Antibody Fv design against an Amycolatopsis acyl carrier protein

Target, an acyl carrier protein from Amycolatopsis: MSDDKTEVQGLQGVHVVPTQTEVEDVILELLTQETGSDPETLREELLAEGAEMPYSSLVLVQFVVGLEKRYGVRVPDTMVAARALRSVSTFAELIVSLATGDTTA

Starting Fv, with its heavy chain (HC) and light chain (LC) each numbered sequentially: VH: EVQLEESGGGLVTPGGSLRLSCAASGYTSAFAIISWVRQTPEKRLEWVAFIDTFEDTISYPDTVKGRFTISRDDAKNTLYLQMSSLQSEDTAMYYCTREDLPYFAYWGRGTTLTVSS VL: QAVVTQESALTTSPGETVTLTCRSSTGLGGLDNIVNWVQEKPDHLFTGLIGATSYRYAGVPVRFSGSLIGGKAALTITGAQTEDEAIYFCALLTEDSYVFGGGTKLTVL

Predicted structure:
Amino acid sequence: MSDDKTEVQGLQGVHVVPTQTEVEDVILELLTQETGSDPETLREELLAEGAEMPYSSLVLVQFVVGLEKRYGVRVPDTMVAARALRSVSTFAELIVSLATGDTTA
Amino acid sequence: EVQLEESGGGLVTPGGSLRLSCAASGYTSAFAIISWVRQTPEKRLEWVAFIDTFEDTISYPDTVKGRFTISRDDAKNTLYLQMSSLQSEDTAMYYCTREDLPYFAYWGRGTTLTVSS
Amino acid sequence: QAVVTQESALTTSPGETVTLTCRSSTGLGGLDNIVNWVQEKPDHLFTGLIGATSYRYAGVPVRFSGSLIGGKAALTITGAQTEDEAIYFCALLTEDSYVFGGGTKLTVL
Repeated sequence: MSDDKTEVQGLQGVHVVPTQTEVEDVILELLTQETGSDPETLREELLAEGAEMPYSSLVLVQFVVGLEKRYGVRVPDTMVAARALRSVSTFAELIVSLATGDTTA
Repeated sequence: EVQLEESGGGLVTPGGSLRLSCAASGYTSAFAIISWVRQTPEKRLEWVAFIDTFEDTISYPDTVKGRFTISRDDAKNTLYLQMSSLQSEDTAMYYCTREDLPYFAYWGRGTTLTVSS
Repeated sequence: QAVVTQESALTTSPGETVTLTCRSSTGLGGLDNIVNWVQEKPDHLFTGLIGATSYRYAGVPVRFSGSLIGGKAALTITGAQTEDEAIYFCALLTEDSYVFGGGTKLTVL
């Protein structure tokens, strides 16, 4: 386990930049809780290459709000962001990019 | 700011057809619920069609299924409602709505459809 | 089909807290539904207030909040204002339906 991603902290408000794997794990945990599905089955299906989210926009919007609060980011309402929401991996990648400030287009 | 403007309402005899249009300024989101909702003379709100732009799906209530068709032209930022086999109970003020969940909701000012002999 | 039920009318006074409720015959909460709240003012002026059950839309005064309480959706106005006199609709959005309640007429005296 490495804490080297954490900024040197002397004040409140230091943001921790998550890894893609950490965000993927949070998304999968939320999907498990919301659907009641077997966690190992969901992980295998949804992290497979090319896998897309099988769930509705209603479920995904609740996850967007949750992840925004958790990581202090705002998901833009653009076509690029909407495409990213279609898979667990690209969703996590978008969140990591927003947390680092990399998504200015 | 998104603005929605409906048009195409009017007086139609029973059995007739009409197409409503909704022009949107600033339509940019692919993550939206885009709808036609009507308010009847009794002041009830009833959805008549919606598009889920994320799943790319369309839904209708049984009361209009087969008679009404929602569509859109993304190049023109325009939503349509094609209505056929119109009856007196279709008389209402028709609104287009757009919900960029969870951030914004937009309603047009409505266009009136009257179905009367 | 879901039947969405609201109080037909409520009366409050300026500065008071009032809660409007919304019940569905098919139940509320869980992963497959959300509740939206819409305000209608005279001359058919509709304004979205709350989406995704509890999310206040941009530009909506902070005195409006949405929640689930006891299996009902609730719109709470904390410190009601005279300009809050309006009709309030809740609507149940699922993957394939968008059912509105009958609306609550709120009078602020």

All structures were computed, and every binding outcome was inferred from them rather than measured.

Design 1. LC Leu31, which lay against target Glu34, was changed to Ile. The substitution was predicted to compromise affinity severely, and the Fv could no longer be placed reliably on the target. Branching closer to the backbone may have suited this part of CDR-L1 poorly. The starting Fv remained the running best.

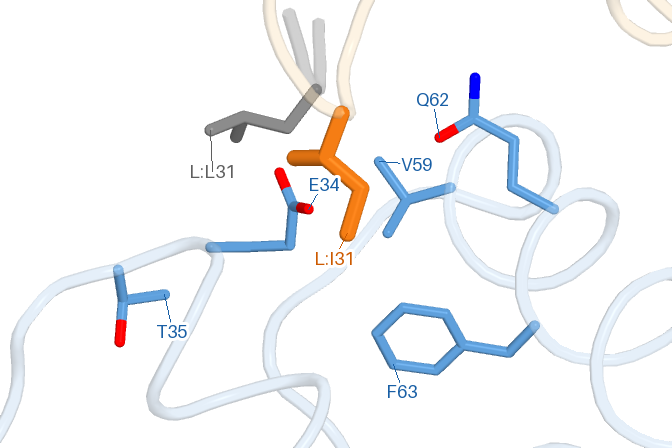
LC Leu31 (gray) to Ile (orange), with target Glu34, Val59, Gln62 and Phe63 in blue. Only one of the repeated predictions is pictured each time, with dashes for its possible hydrogen bonds; the text counts only contacts that most of the models share.

Design 2. The substitutions were HC Asp52 to Ser, Glu55 to Leu and Pro102 to Lys. Asp52 had hydrogen-bonded to target Ser57 and Glu55 to the target Ser56 backbone, while Pro102 had rested on target Val61 and Val65. In the computational screen, the combination was predicted to weaken binding greatly. No dependable complex emerged, perhaps because hydrogen bonds were lost or a charge met the nonpolar valines.

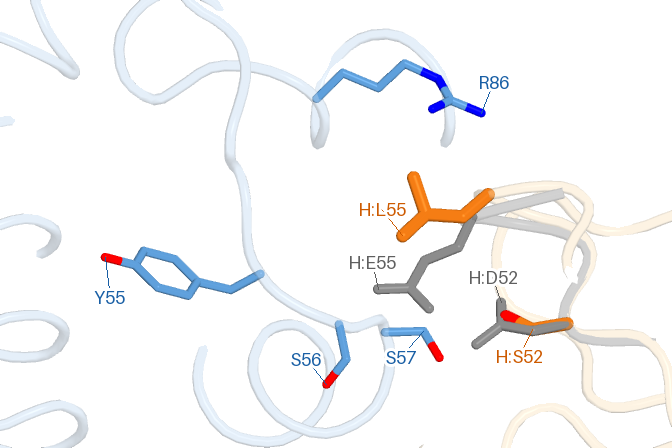
HC Glu55 to Leu and Asp52 to Ser, overlaid on the earlier pose by target Ser56 and Ser57.

Design 3. This design changed HC Glu55 to Asp, HC Tyr103 to Arg and the noncontacting LC Leu28 to Phe. Glu55 had engaged target Ser56, and Tyr103 had hydrogen-bonded to target Glu68 and the Val75 backbone. The takeaway was that predicted binding held steady, so nothing was kept. Arg103 formed salt bridges with target Glu68 and Asp77, possibly offset by repulsion from target Arg74 or the shorter reach of Asp55.

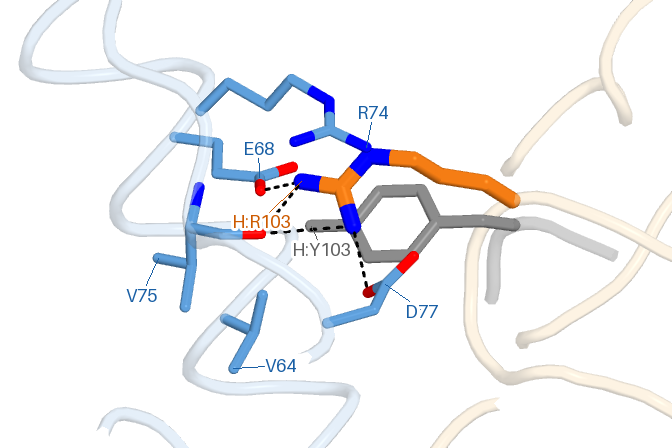
HC Tyr103 to Arg among target Glu68, Arg74, Val75 and Asp77.

Design 4. HC Asp52 to Arg came with LC Tyr55 to Glu and LC Leu93 to Phe. The old residues had met target Ser57, Val65 and, faintly, Leu58, respectively. Predicted affinity was classed as heavily compromised, with no credible binding geometry. A long cation at Ser57, an acid against valine or added bulk near Leu58 could each have been responsible.

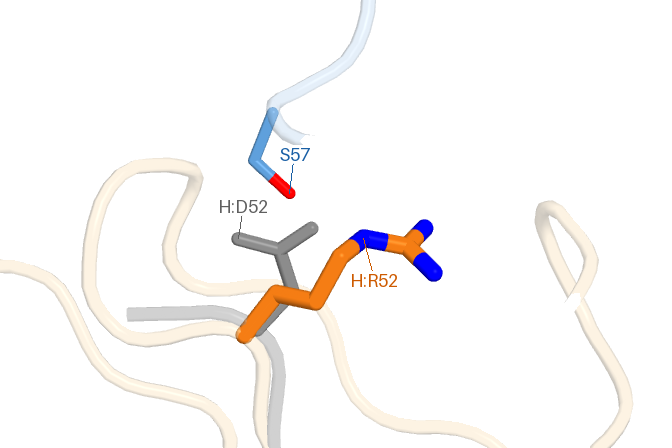
HC Asp52 to Arg, overlaid on the earlier pose by target Ser57.

Design 5. The substitutions were HC Asp52 to Asn, Leu101 to Tyr and Tyr103 to Phe, at residues whose target partners included Ser57, Val61 and Glu68, respectively. They were predicted to compromise affinity sharply. The modelled complex was uncertain, though losing the Asp charge and the Tyr103 hydroxyl plausibly undermined hydrogen bonding.

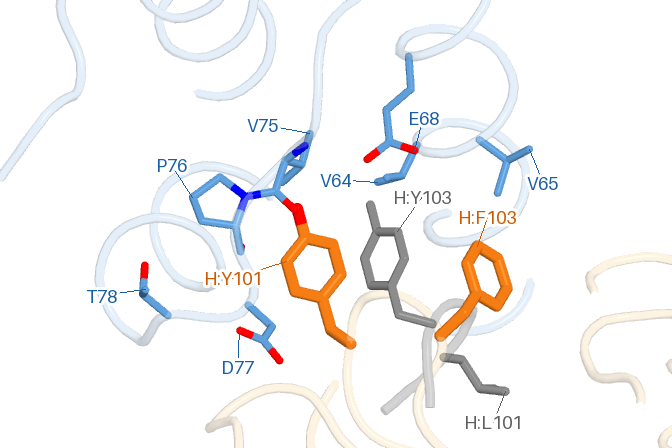
HC Tyr103 to Phe and Leu101 to Tyr, overlaid on the earlier pose by target Val65, Glu68 and Asp77.

Design 6. HC Glu55, bonded to the target Ser56 backbone, went to Asp, and HC Asp56, which had no stable partner, went to Gly. The screen predicted unchanged binding, and neither was kept. Asp55 only grazed Ser56, suggesting that the backbone bond was dispensable.

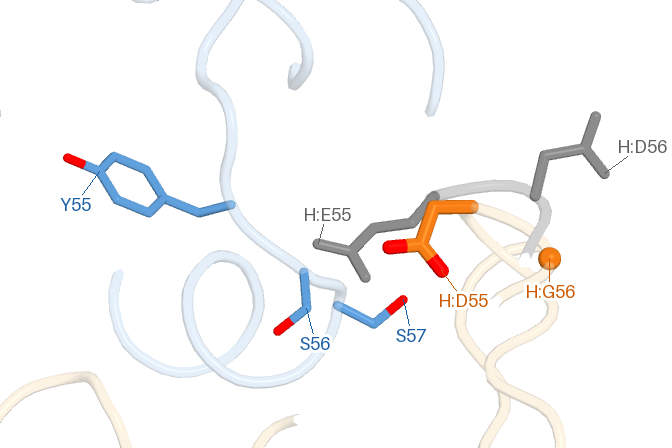
HC Glu55 to Asp and Asp56 to Gly near target Tyr55, Ser56 and Ser57.

Design 7. HC Glu55 to Asp was combined with LC Asp32 to Gly and LC Ser54 to Asp. Glu55 had engaged target Ser56, Asp32 had brushed target Leu58, and Ser54 had lacked a partner. The takeaway was improved predicted binding, making this the running best. LC Asp54 formed a salt bridge with target Lys69, and the backbones of LC Gly30, Gly32 and Asn33 hydrogen-bonded to target Gln62. Glycine may have let the loop settle closer. Since HC Asp55 had appeared in neutral designs, the LC substitutions were the likelier contributors.

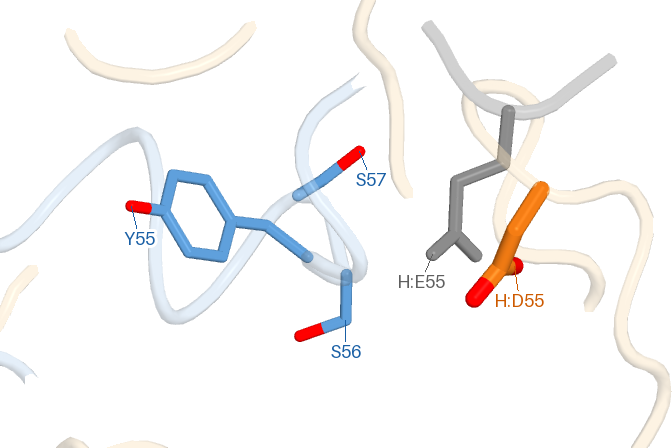
HC Glu55 to Asp beside target Tyr55, Ser56 and Ser57.

Design 8. LC Ile34, in contact with target Leu58 and Gln62, was shortened to Val. Predicted affinity was classed as unaltered, and Ile stayed. Val reached the same residues, so the extra carbon seemed unimportant.

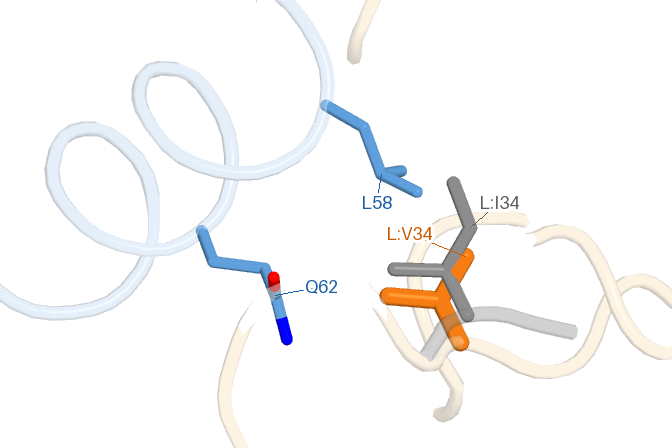
LC Ile34 to Val with target Leu58 and Gln62.

Design 9. HC Leu101 to Val and Pro102 to Asn replaced residues that together covered target Ser57, Val61 and Val65. The pair was predicted to compromise affinity severely and gave no reliable complex. A shorter side chain and a more flexible, polar one probably fitted the exposed valines poorly.

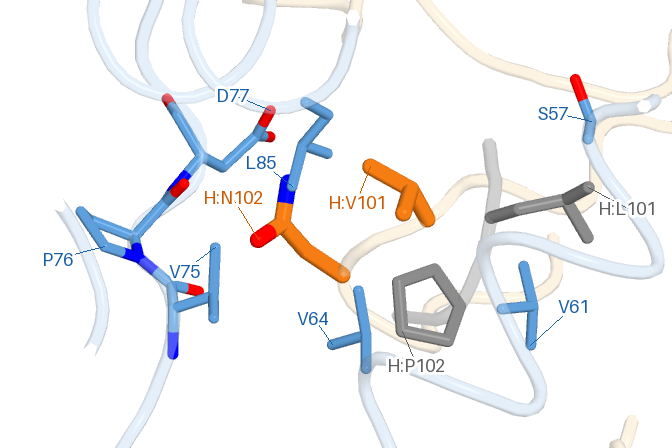
HC Pro102 to Asn and Leu101 to Val near target Ser57, Val61 and Val64.

Design 10. HC Ile33, which touched target Leu58, went to Val, and HC Pro102, on target Val61 and Val65, went to Phe. The screen predicted much weaker binding, without a trustworthy pose. Phe preserved hydrophobicity, so the cost may have come from losing proline's compact, rigid shape or from trimming Ile33.

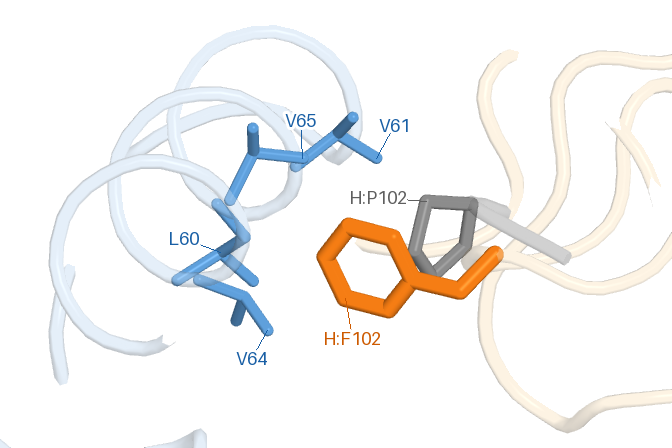
HC Pro102 to Phe by target Leu60, Val61, Val64 and Val65.

Design 11. The substitutions were LC Gly32 to His and Tyr55 to Asn. The glycine backbone had bonded to target Gln62, and the tyrosine had leaned on target Val65. The takeaway was that predicted binding deteriorated. Asn55 still reached Val65, but LC positions 30, 32 and 33 lost their bonds to Gln62, while LC Leu31 gained one. His32 had probably rearranged the loop.

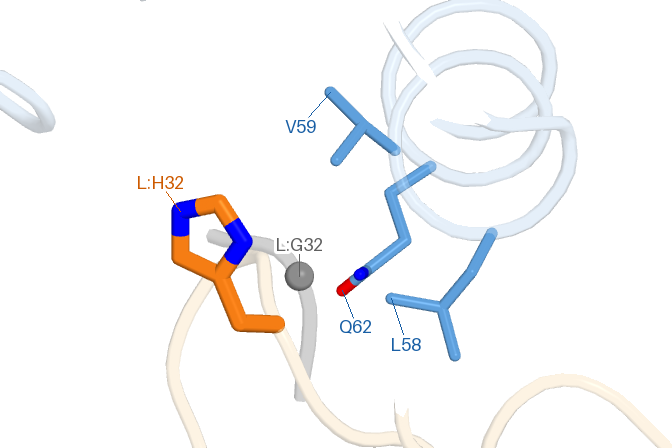
LC Gly32 to His facing target Leu58, Val59 and Gln62.

Design 12. HC Phe54, against target Ser57, Leu60 and Arg86, went to Gln, and LC Leu93, against target Leu58, went to Ile. Predicted affinity was classed as unaltered, and neither was adopted. Of those contacts only Arg86 was lost, suggesting that HC position 54 did not require a ring.

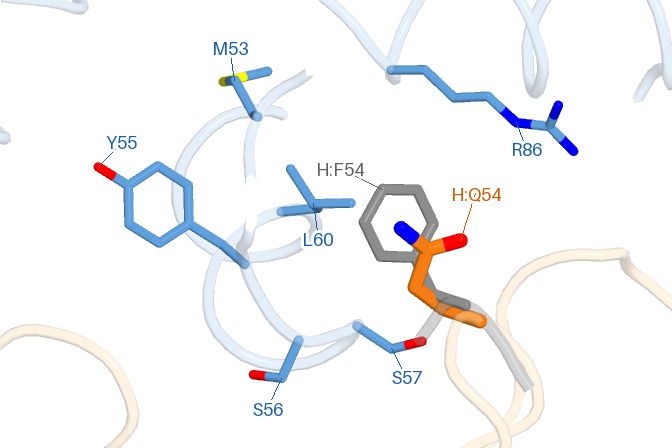
HC Phe54 to Gln near target Ser57, Leu60 and Arg86.

Design 13. HC Leu101 to Tyr accompanied LC Gly30 to Val. Leu101 had contacted target Ser57 and Val61, and the Gly30 backbone had bonded to target Gln62. The pair was predicted to compromise affinity. Tyr101 still met Val61, whereas LC Val30 and Asn33 no longer bonded to Gln62. A disturbed CDR-L1 was a likely cause, although Tyr101 could not be excluded.

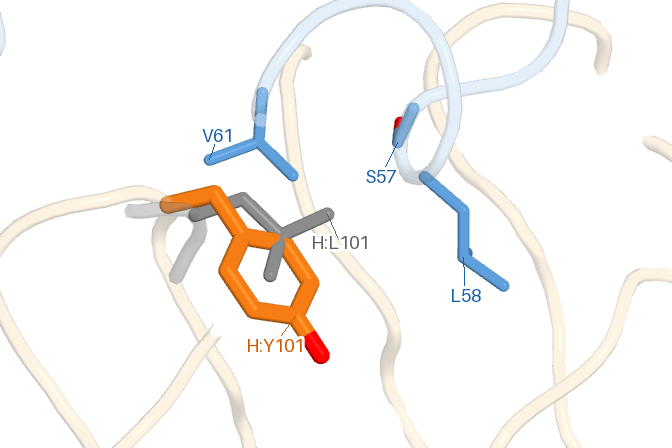
HC Leu101 to Tyr beside target Ser57, Leu58 and Val61.

Design 14. The substitutions were HC Phe31 to Tyr, Ala32 to Leu and Asp52 to Ala. Phe31 had sat among target Leu60, Ala82 and Leu85, while Ala32 had grazed target Ser57 and Asp52 had hydrogen-bonded to it. The screen predicted weaker binding. Tyr31 made no lasting contact, Leu32 only brushed target Val61, and Ala52 lost the hydrogen bonding. Both the missing carboxylate and a hydroxyl at a nonpolar patch may have counted.

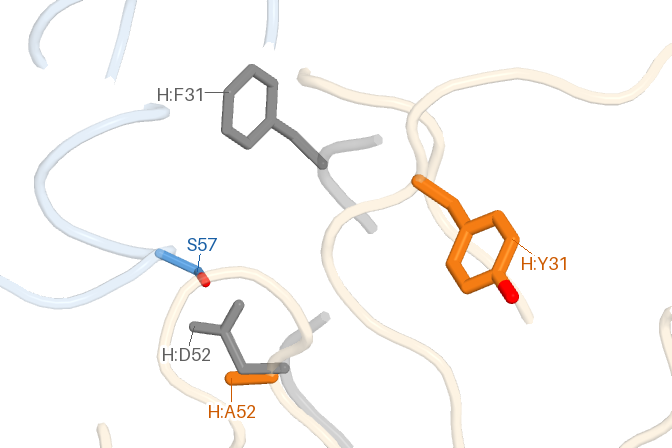
HC Phe31 to Tyr and Asp52 to Ala by target Ser57, with the old binder overlaid on the new pose.

Design 15. HC Asp55, at the fringe of target Tyr55 and Ser56, went to Met. The takeaway was steady predicted binding, and Asp stayed. Met lay against target Pro54, Tyr55 and Ser56, but extra contact there apparently added little.

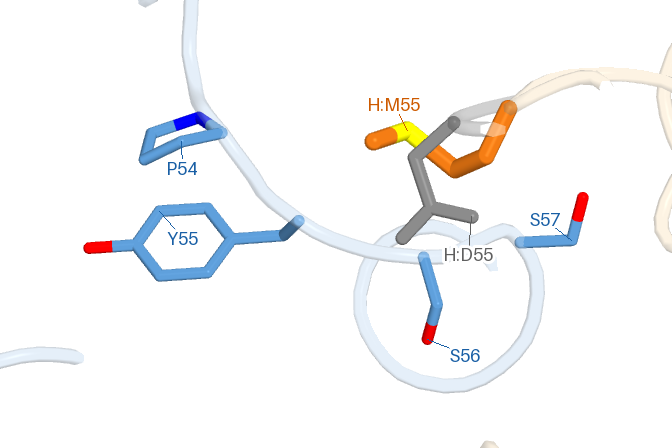
HC Asp55 to Met along target Pro54, Tyr55 and Ser56.

Design 16. HC Ala32, in marginal contact with target Ser57, went to Ile. Predicted affinity was classed as improved, and this became the running best. Ile32 had no steady target partner, but HC Ser29 and the HC Ala30 backbone gained hydrogen bonds to target Asp77, and Ala30 met target Ala82. The effect was probably indirect, through the shape of CDR-H1.

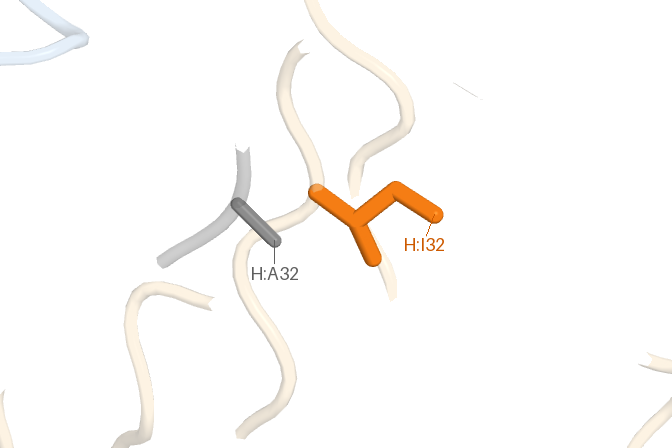
HC Ala32 to Ile, with no target residue near enough to draw.

Design 17. LC Tyr55, resting on target Val65, went to Asn. The substitution was predicted to spare affinity and was not kept. Asn55 scarcely reached Val65, so that contact seemed minor, which pointed to His32 as the liability in design 11.

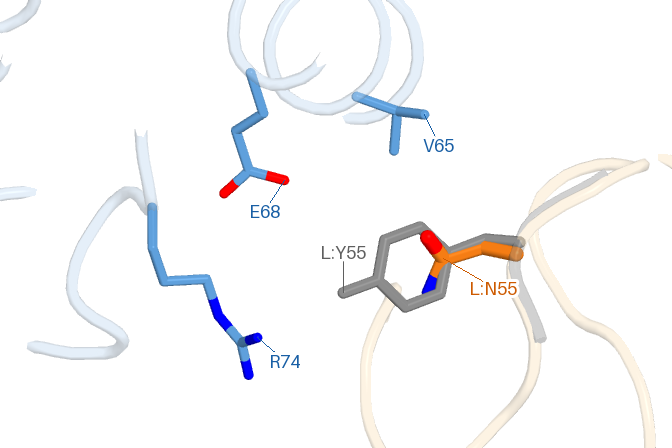
LC Tyr55 to Asn near target Val65, Glu68 and Arg74.

Design 18. HC Tyr103 to Arg was paired with HC Phe104 to Ser. Tyr103 had bonded to target Glu68 and the Val75 backbone, and Phe104 had skimmed target Asp77. The screen predicted stronger binding, and both were kept. Arg103 retained the Val75 bond and formed salt bridges with Glu68 and Asp77, despite nearby target Arg74. Ser104 had no stable partner, and CDR-H1 lost its bonds to Asp77. The same bridges had brought no net gain in design 3, so any benefit from Arg may have depended on Ser104 or other differences between the designs.

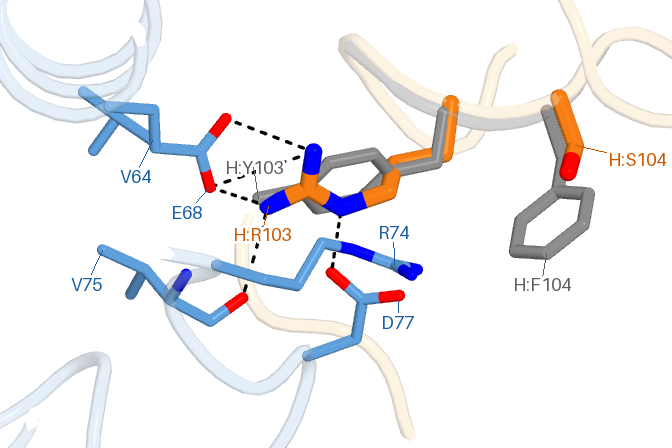
HC Tyr103 to Arg and Phe104 to Ser among target Glu68, Arg74, Val75 and Asp77.

Design 18 was the best overall, predicted to bind far better than the start, with moderate confidence in its modelled interface. It carried HC Ile32, Asp55, Arg103 and Ser104, with LC Gly32 and Asp54.

Final Fv: VH: EVQLEESGGGLVTPGGSLRLSCAASGYTSAFIIISWVRQTPEKRLEWVAFIDTFDDTISYPDTVKGRFTISRDDAKNTLYLQMSSLQSEDTAMYYCTREDLPRSAYWGRGTTLTVSS VL: QAVVTQESALTTSPGETVTLTCRSSTGLGGLGNIVNWVQEKPDHLFTGLIGATDYRYAGVPVRFSGSLIGGKAALTITGAQTEDEAIYFCALLTEDSYVFGGGTKLTVL

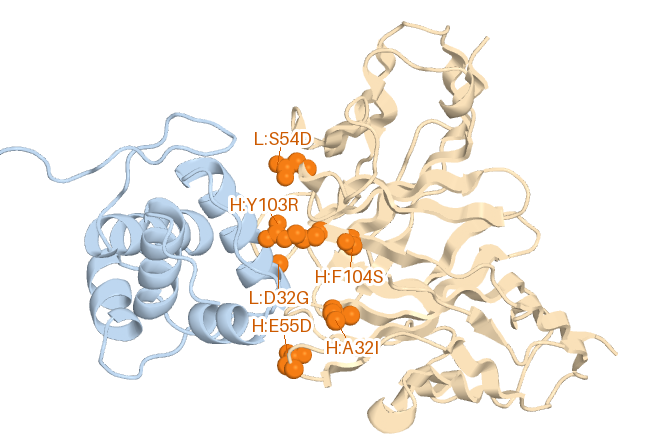
The final complex, with the target pale blue, the binder pale orange and the substituted side chains as orange spheres.

The predictions favored a nonpolar center, with HC Phe31 on target Leu60 and Leu85, and HC Leu101 and Pro102 over target Val61 and Val65. Around it they favored a short acid at HC 52 for target Ser57, an acid at LC 54 for target Lys69, and Arg at HC 103, alongside Ser104, for target Glu68 and Asp77. Glycines at LC 30 and 32 appeared to present the backbone to target Gln62, and Ile at HC 32 seemed to help indirectly. HC 54 and 55 and LC 34 and 55 tolerated change.

The predictions argued against Ile at LC 31, side chains on those glycines, and replacement of HC Asp52, Leu101 or Pro102. Of these liabilities only LC Ile31 was tested alone, so the others remained inferences from combined substitutions.